# Mutating a minibinder against homoserine kinase

The target was homoserine kinase from Neisseria meningitidis serogroup B.

Target sequence: MSVYTSVSDDEMRGFLSGYDLGEFVSLQGIAQGITNSNYFLTTTSGRYVLTVFEVLKQEELPFFLELNRHLSMKGVAVAAPVARKDGRLDSVLAGKPACLVACLKGSDTALPTAEQCFHTGAMLAKMHLAAADFPLEMENPRYNAWWTEACARLLPVLSQDDAALLCSEIDALKDNLGNHLPSGIIHADLFKDNVLLDGGQVSGFIDFYYACRGNFMYDLAIAVNDWARTADNKLDEALKKAFIGGYEGVRPLSAEEKAYFPTAQRAGCIRFWVSRLLDFHFPQAGEMTFIKDPNAFRNLLLSLG

Starting binder sequence: KSEELLEFVRRYAEEKAERHGLTPLFDIESDDDYFYVKVFFIPPGSSSSEDAVEIDYFRIRRDRR

Modelled complex:
């Protein structure tokens, strides 16, 4: 939690000695994130976002930072990491993994327009294509094996109806994972709060800490499930069509990919319903725990029929 | 300590709601060990949690005894 990571001026000067960014000017906390400690860092050379990672391990950080550097170089709207003097992207601050990234304009939205959906879909396709030559790999740690194991753990604490639904959906997905469909590096979490918008334009994708190898329809479905989700947890068809239309304008979809999309939507619902159920029923020990509503994707799943 | 965390949740929710053009409604329950905070993000002009676009949940450990 950001209130628990305090950084002295001497710590900041030590941290900045690894960068060619001039002198420390100021550090201002950002209240937007809960998982990590985020700050606006101002130096004599400019302004940056400093992230101190509260959960992510030091050895995990390079995959995500190198991915963001790669995507930035290819013209994808992401927060480009700032390299240290020695060329590394990862650092340590206050005994925790840390990094600097570029400031992005804009803000997220809770109520996207069709235009915003279209442009976000287009940028997602651009990201999928741009990562084709990215040399590092990451298996999806939260896919079929994970939700199968999680389901077994959840059964004793779920209602009879929820247990039946979850088991039925996971069983149906088991032989229909889309492993033969086009795949690559995916964001895996492209919810509305992970995209910054400046007017109708995408100014940045953020929070790549679930990025992994996966099929592109799964990634598109995760995004559509959130971007087109109504307040009563149904799907707005106009927003869905706009998002997919933007994506297809950059990366055309095959008939087989289109036929798979409903299954991908169900997999996306299962992925996030399961993770939220785990957080709800088995919250981590600590002074404060943040949990998203488990029922949002349960109810969307039911509405898909 | 718990007062500081409750204030953090209030600031987080108010800043998120303002950014999204929504209004936050808070429902706080407690037991001997925890505060359970629900934050309902509702459209402007609504006063009902049933109209929530999004709900965030926090569990905050209460101060000792």
């Amino acid at each position: 939690m950001s209130v628990y990571t305090s950084v002295s001026d001497d710590e900041m000067r030590g941290f900045l000695s690894g960068y060619d960014l001039g002198e420390f000017v100021s550090l201002q906390g950002i209240a937007q994130g809960i998982t990590n400690s985020n700050y606006f860092l101002t130096t004599t050379s400019g302004r940056y976002v400093l992230t101190v990672f509260e959960v992510l391990k030091q050895e995990e950080l390079p995959f995500f930072l190198e991915l963001n550097r790669h995507l930035s170089m290819k013209g994808v709207a992401v927060a480009a990491p700032v390299a240290r003097k020695d060329g590394r992207l990862d650092s340590v601050l206050a005994g925790k993994p840390a990094c600097l990234v570029a400031c992005l304009k804009g803000s997220d939205t809770a109520l996207p327009t069709a235009e915003q959906c279209f442009h976000t879909g287009a940028m997602l396709a651009k990201m999928h294509l741009a990562a084709a030559d990215f040399p590092l790999e990451m298996e999806n740690p939260r896919y079929n094996a994970w939700w199968t194991e999680a389901c077994a753990r959840l059964l004793p604490v779920l209602s009879q109806d929820d247990a039946a639904l979850l088991c039925s959906e996971i069983d149906a997905l088991k032989d229909n994972l889309g492993n033969h469909l086009p795949s690559g590096i995916i964001h895996a979490d492209l919810f509305k709060d992970n995209v910054l918008l400046d007017g109708g334009q995408v100014s940045g994708f953020i929070d790549f800490y679930y990025a992994c190898r996966g099929n592109f329809m799964y990634d598109l479905a995760i995004a559509v499930n959130d971007w087109a989700r109504t307040a009563d947890n149904k799907l707005d068809e106009a927003l869905k069509k706009a998002f997919i239309g933007g994506y297809e304008g950059v990366r055309p979809l095959s008939a087989e990919e289109k036929a798979y999309f409903p299954t991908a939507q169900r997999a996306g619902c299962i992925r996030f319903w399961v993770s939220r159920l785990l957080d709800f029923h088995f919250p981590q020990a600590g002074e404060m725990t943040f949990i998203k509503d488990p029922n949002a994707f349960r109810n969307l799943l039911l509405s898909l029929g | 300590k718990s007062e500081e965390l409750l204030e953090f949740v209030r600031r987080y929710a108010e800043e998120k709601a303002e950014r999204h053009g929504l209004t936050p409604l808070f429902d706080i329950e407690s037991d001997d060990d925890y505060f359970y905070v629900k934050v309902f993000f509702i459209p402007p002009g609504s006063s009902s949690s049933e109209d929530a676009v999004e709900i965030d949940y926090f569990r905050i450990r209460r101060d000792r005894r």

All structures and changes in binding described here were predicted, not measured.

## 1. R19T, H20V and I55H

The predicted binding call for R19T, H20V and I55H was a loss against the parent, the best design so far. In the binder's first helix, R19 had formed a salt bridge with target D108, while H20 had hydrogen-bonded to D108 and packed against T109 and A110. The shorter replacements gave up nearly all of this, probably outweighing the closer contact of binder H55 with target D293.

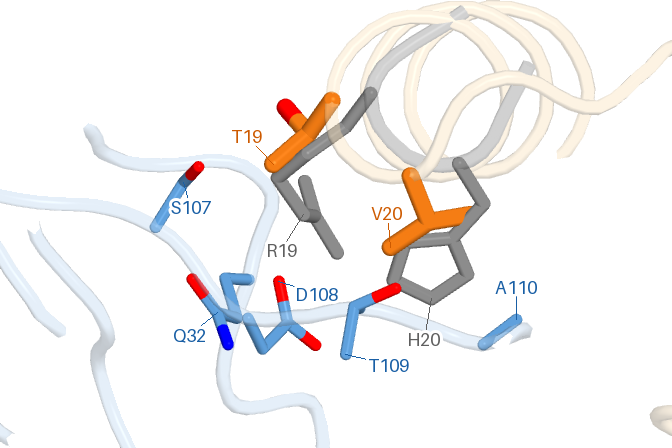
H20V and R19T near target Q32, S107 and D108 to A110, with old side chains gray, new ones orange and target residues blue. In every panel, a dashed line is a polar contact in that particular model; the text follows the consensus of the predictions, so the two can differ.

## 2. F8L, Y57D and R61K

Computed scoring placed F8L, Y57D and R61K far below the parent. Binder F8 had rested on target M288, and in the binder's third strand, Y57 and R61 had paired their backbones with target I291 and E287. Replacing the packed Y57 ring with a small charged group may have been costly, but no reliable pose emerged and no mutation could be singled out.

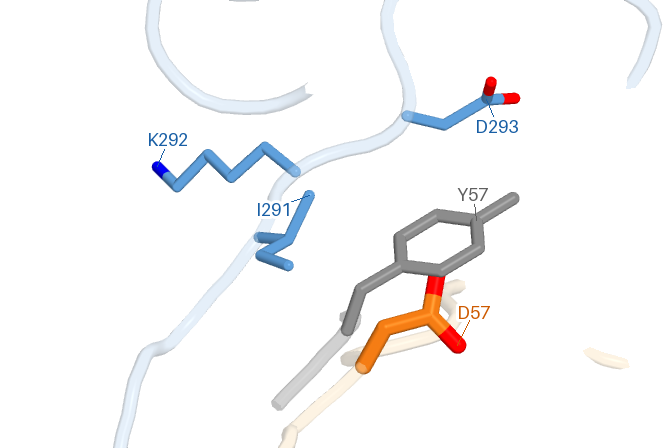
Y57D beside target I291, K292 and D293.

## 3. E54L

Carrying E54L, the binder was predicted to interact far more weakly than the parent. Leucine could not keep the salt bridge from this strand position to target K292. The variant could not be placed with confidence, so the cause remained uncertain.

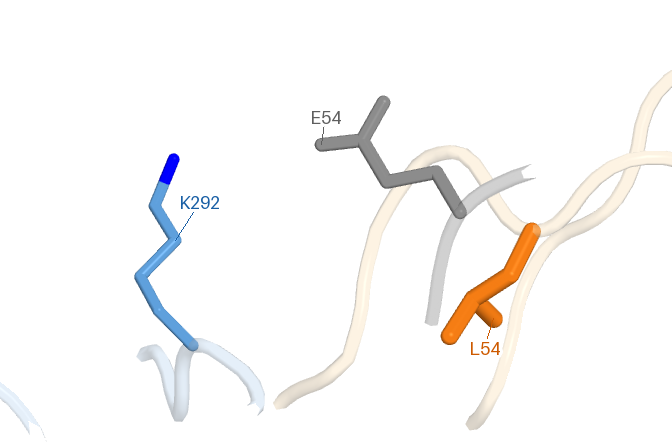
E54L beside target K292.

## 4. R59H

R59H was predicted to make a better binder and became the new parent. The arginine had reached target P283 and the backbone of Q284. Histidine kept the strand's backbone hydrogen bond to target T289 and packed against F280 and I291, a hydrophobic patch that may suit a compact ring.

Target K292 lost its salt bridges to binder E54 and D56, along with its proximity to the like charge of binder K16. The E54 bridge therefore looked dispensable, leaving variant 3 unexplained.

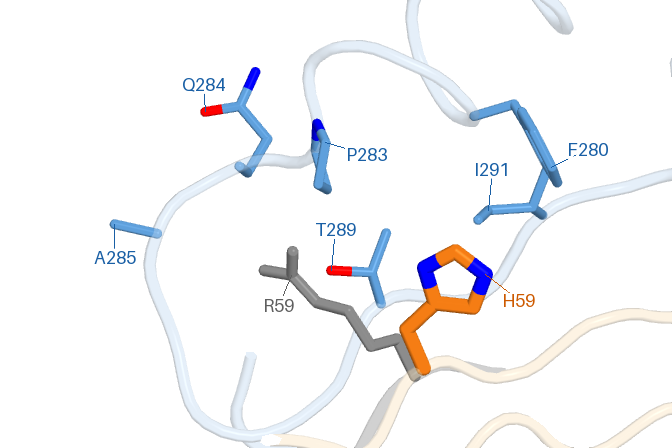
R59H among target F280, P283, Q284, T289 and I291.

## 5. H20L, V53I and D56N

The computed call for H20L, V53I and D56N was a gain, and all three were carried forward. Binder L20 covered target D108, T109 and A110 without histidine's hydrogen bond. I53, one carbon larger than valine, added target A110 and A231 to its L111 contact, while N56 shed a charge and stayed against target F290. Better hydrophobic packing was a plausible cause, though the credit could not be divided.

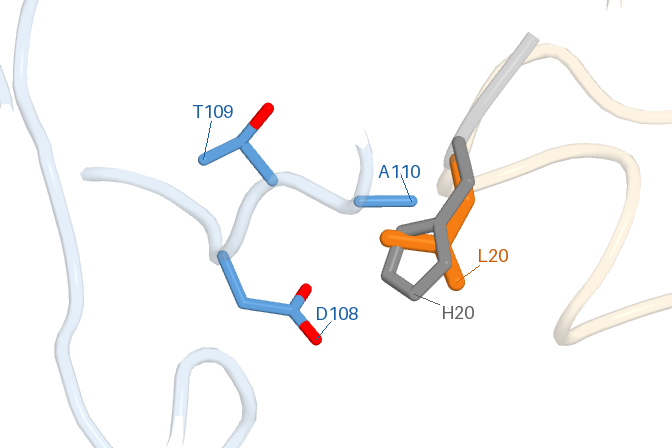
H20L against target D108, T109 and A110.

## 6. R61K

Predicted scoring put R61K level with the parent, which was retained. Lysine preserved the positive charge, the packing against target E287 and the backbone hydrogen bond to it.

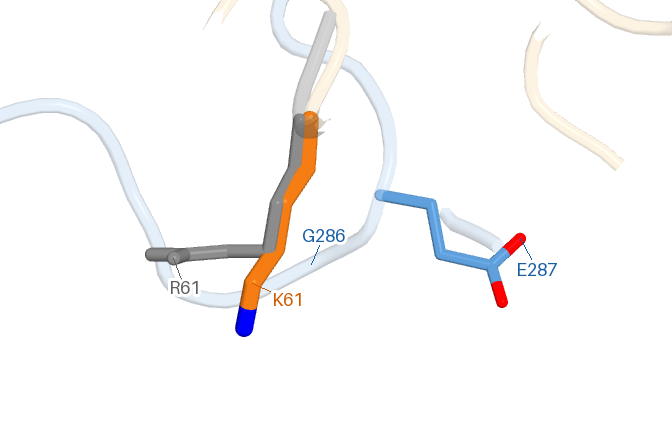
R61K beside target G286 and E287.

## 7. R11M, L20A and I60K

With R11M, L20A and I60K, the modelled interaction was far weaker than the parent's. Binder R11 had only grazed target M1, whereas L20 had covered target D108 to A110 and I60 had lain against target M288. Shrinking one hydrophobic contact and charging another could have damaged both patches, but there was no dependable pose to check.

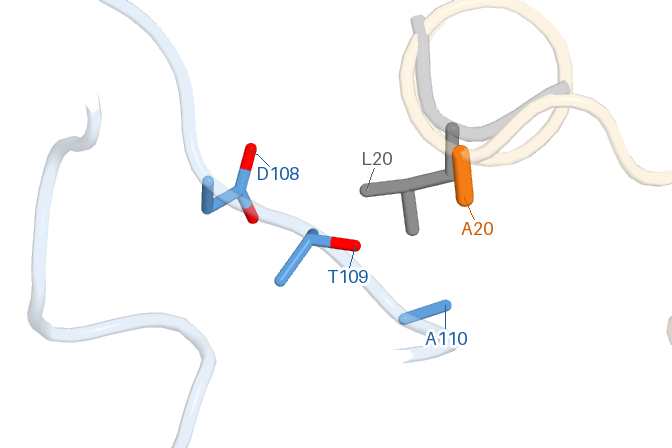
L20A near target D108, T109 and A110, with the variant laid onto the parent's pose.

## 8. E50A

E50A was predicted to be a neutral change and was not kept. Neither side chain at this binder loop position made lasting contact with the target.

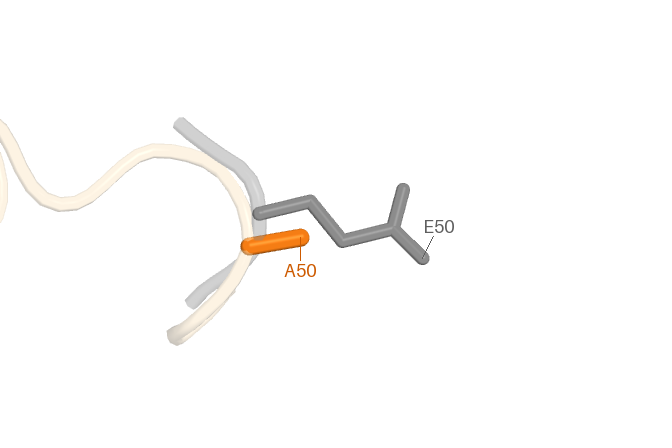
E50A, with no target residue near enough to draw.

## 9. R19A

The binding prediction for R19A was a loss. Alanine removed the salt bridge to target D108 and offered no replacement, and binder F8 also lost contact with target M1. That second contact had vanished without cost in variant 8, so the salt bridge was the likelier explanation.

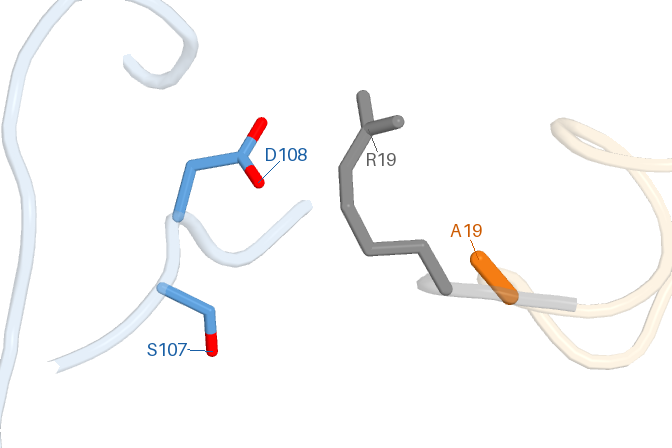
R19A near target S107 and D108.

## 10. F8M, V9I and L20A

Computed scoring left F8M, V9I and L20A far below the parent. Binder M8 kept target M288 and exchanged M1 for Y4, while binder I9 packed more closely on M288. A20, however, only brushed target A110 and L111. This second large drop involving L20A suggested that position 20 needed bulk, although neither variant isolated it.

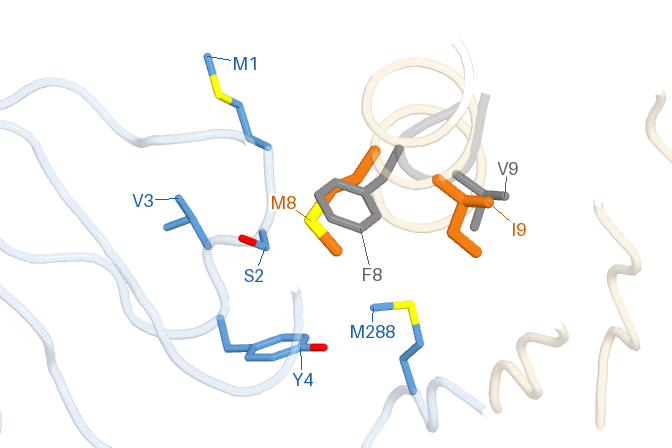
F8M and V9I near target M1 to Y4 and M288.

## 11. L22N, F58W and I60V

Carrying L22N, F58W and I60V, the binder was expected to bind far more weakly than the parent. Binder F58 had fitted among target I34, M288 and F290, but tryptophan retained only M288. V60 lost target M288, and N22 lost a marginal contact with target A110. The binder shifted, separating L20 from target D108 and I53 from target L111, perhaps because the larger ring did not fit.

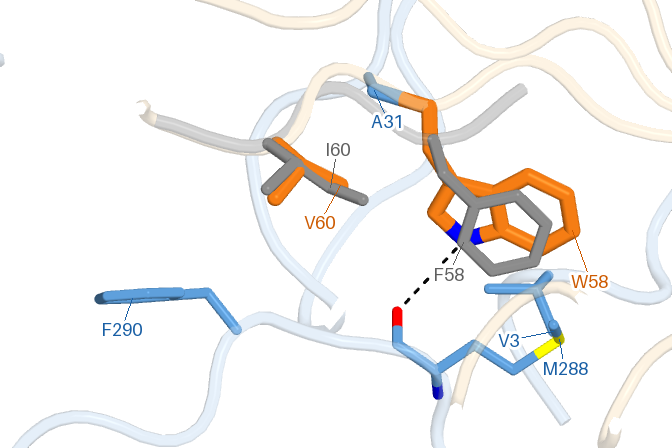
F58W and I60V near target V3, A31, M288 and F290, with the parent laid onto the new pose.

## 12. R61D

R61D was predicted to make a far worse binder. Arginine and lysine had both served beside target E287, so repulsion between aspartate and that glutamate was a reasonable inference, although the variant gave no trustworthy pose.

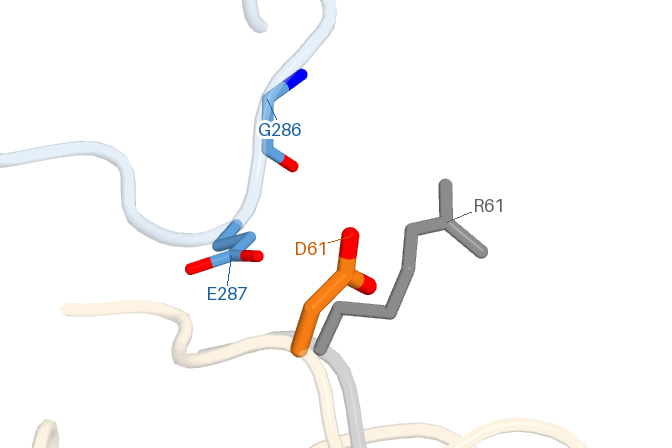
R61D beside target G286 and E287, with the variant laid onto the parent's pose.

## 13. R11E, H59R and R61K

The computed call for R11E, H59R and R61K was a loss. Binder R59 left target I291 for P283, E11 lost a faint contact with target M1, and K61 still held target E287. Since R61K alone had been neutral and R59H favorable, the reversal at position 59 was the leading suspect.

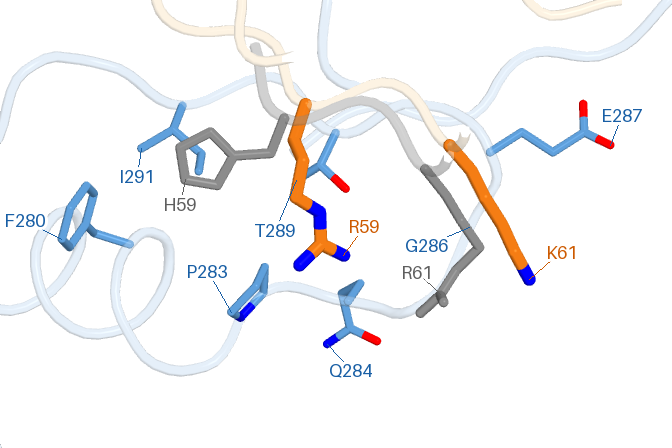
H59R and R61K among target F280, P283, E287, T289 and I291.

## 14. R19K, I55F and Y57F

Predicted scoring placed R19K, I55F and Y57F far below the parent. Binder K19 failed to keep the salt bridge to target D108 despite its charge, possibly for lack of reach. F55 gained packing and a backbone hydrogen bond with target D293, while F57 lost D293 but kept I291. Elsewhere, binder H59 gained target P283, but L20 left target D108 and T109, and I53 left target L111. The new strand contacts apparently could not repay these losses.

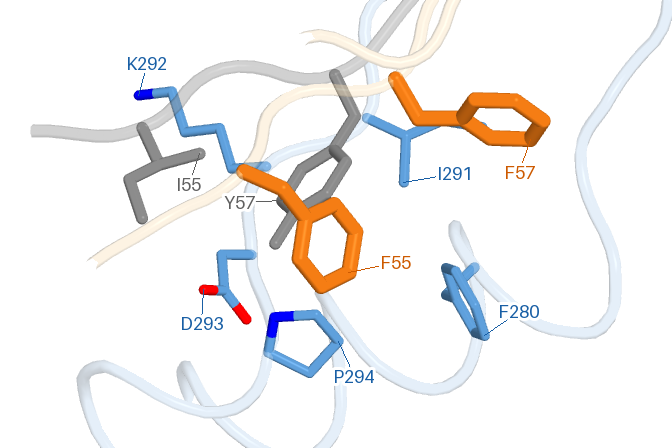
Y57F and I55F near target F280 and I291 to P294.

## 15. Y12F

With Y12F, the modelled interaction about matched that of the parent, which stayed in place. The binder's ring still lay against target I34 and added A31, while binder F8 lost target M1. The tyrosine hydroxyl seemed to contribute little.

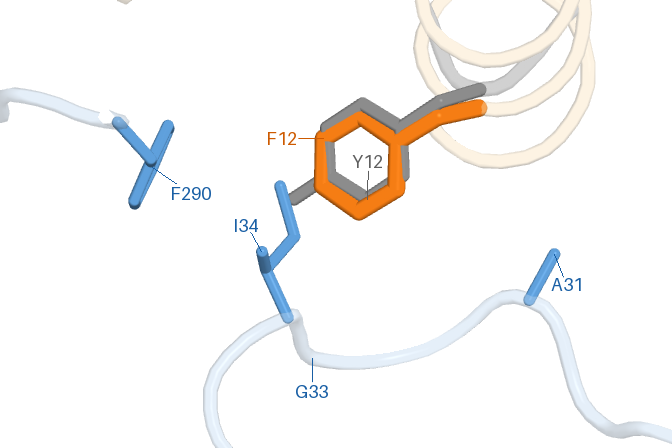
Y12F near target A31, G33, I34 and F290.

## 16. H59R, I60V and R61K

Together, H59R, I60V and R61K were predicted to make a worse binder. The strand's backbone hydrogen bonds survived, but binder R59 again traded target I291 for P283, and the shorter V60 scarcely reached target M288. Poorer side-chain packing probably accounted for the decline.

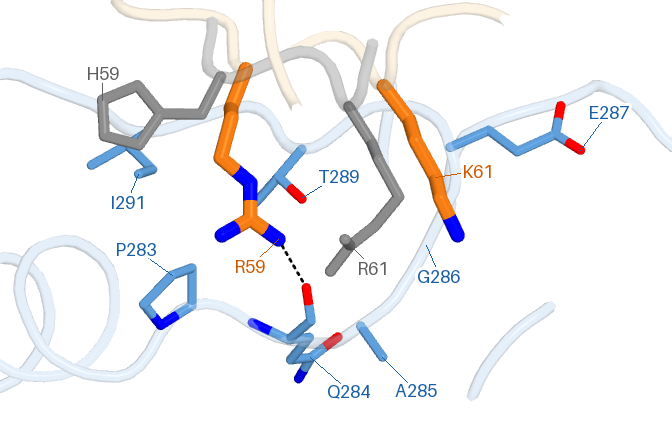
H59R and R61K near target P283 to E287, T289 and I291.

## 17. A52S

The predicted call for A52S was no change, and the mutation was dropped. Alanine and serine in this binder loop both merely skimmed target A231.

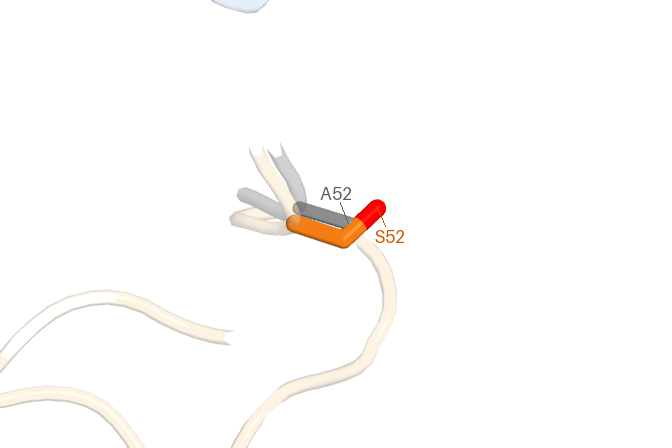
A52S, with no target residue within drawing distance.

## What the target wants from a binder

The best design was variant 5, carrying H20L, V53I, D56N and R59H. It was predicted to bind far better than the start, with a confidently modelled interface.

Final sequence: KSEELLEFVRRYAEEKAERLGLTPLFDIESDDDYFYVKVFFIPPGSSSSEDAIEINYFHIRRDRR

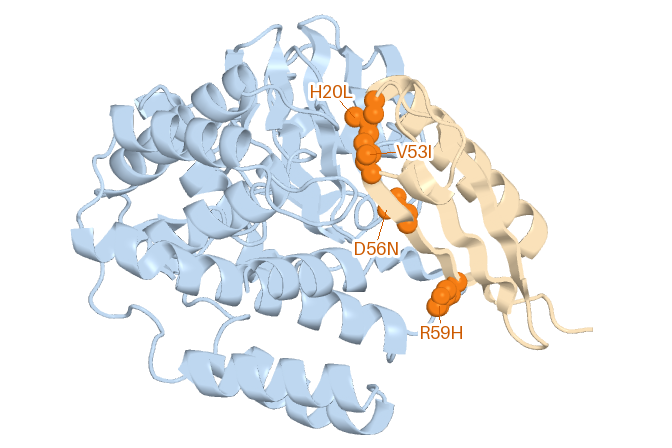
The final complex, with the target pale blue, the binder pale orange and the mutated side chains as orange spheres.

The predictions favored a binder strand whose positions 57, 59 and 61 paired through the backbone with target I291, T289 and E287. The best design had tyrosine at 57, histidine in preference to arginine at 59, and a positive side chain at 61. Around this strand, binder L5, F8, F58 and I60 gathered on target M288, with Y12 and F58 covering target I34 and N56 resting on target F290. Phenylalanine served about equally at 12.

At a second patch, the predictions favored binder R19 paired with target D108, and sizeable aliphatic side chains at 20 and 53 over target D108 to L111 and A231.

They disfavored aspartate at binder position 61, removal of R19 and, for unclear reasons, leucine at 54. Alanine at 20, aspartate at 57, tryptophan at 58 and valine or lysine at 60 also looked worth avoiding, although each was tested only alongside other mutations.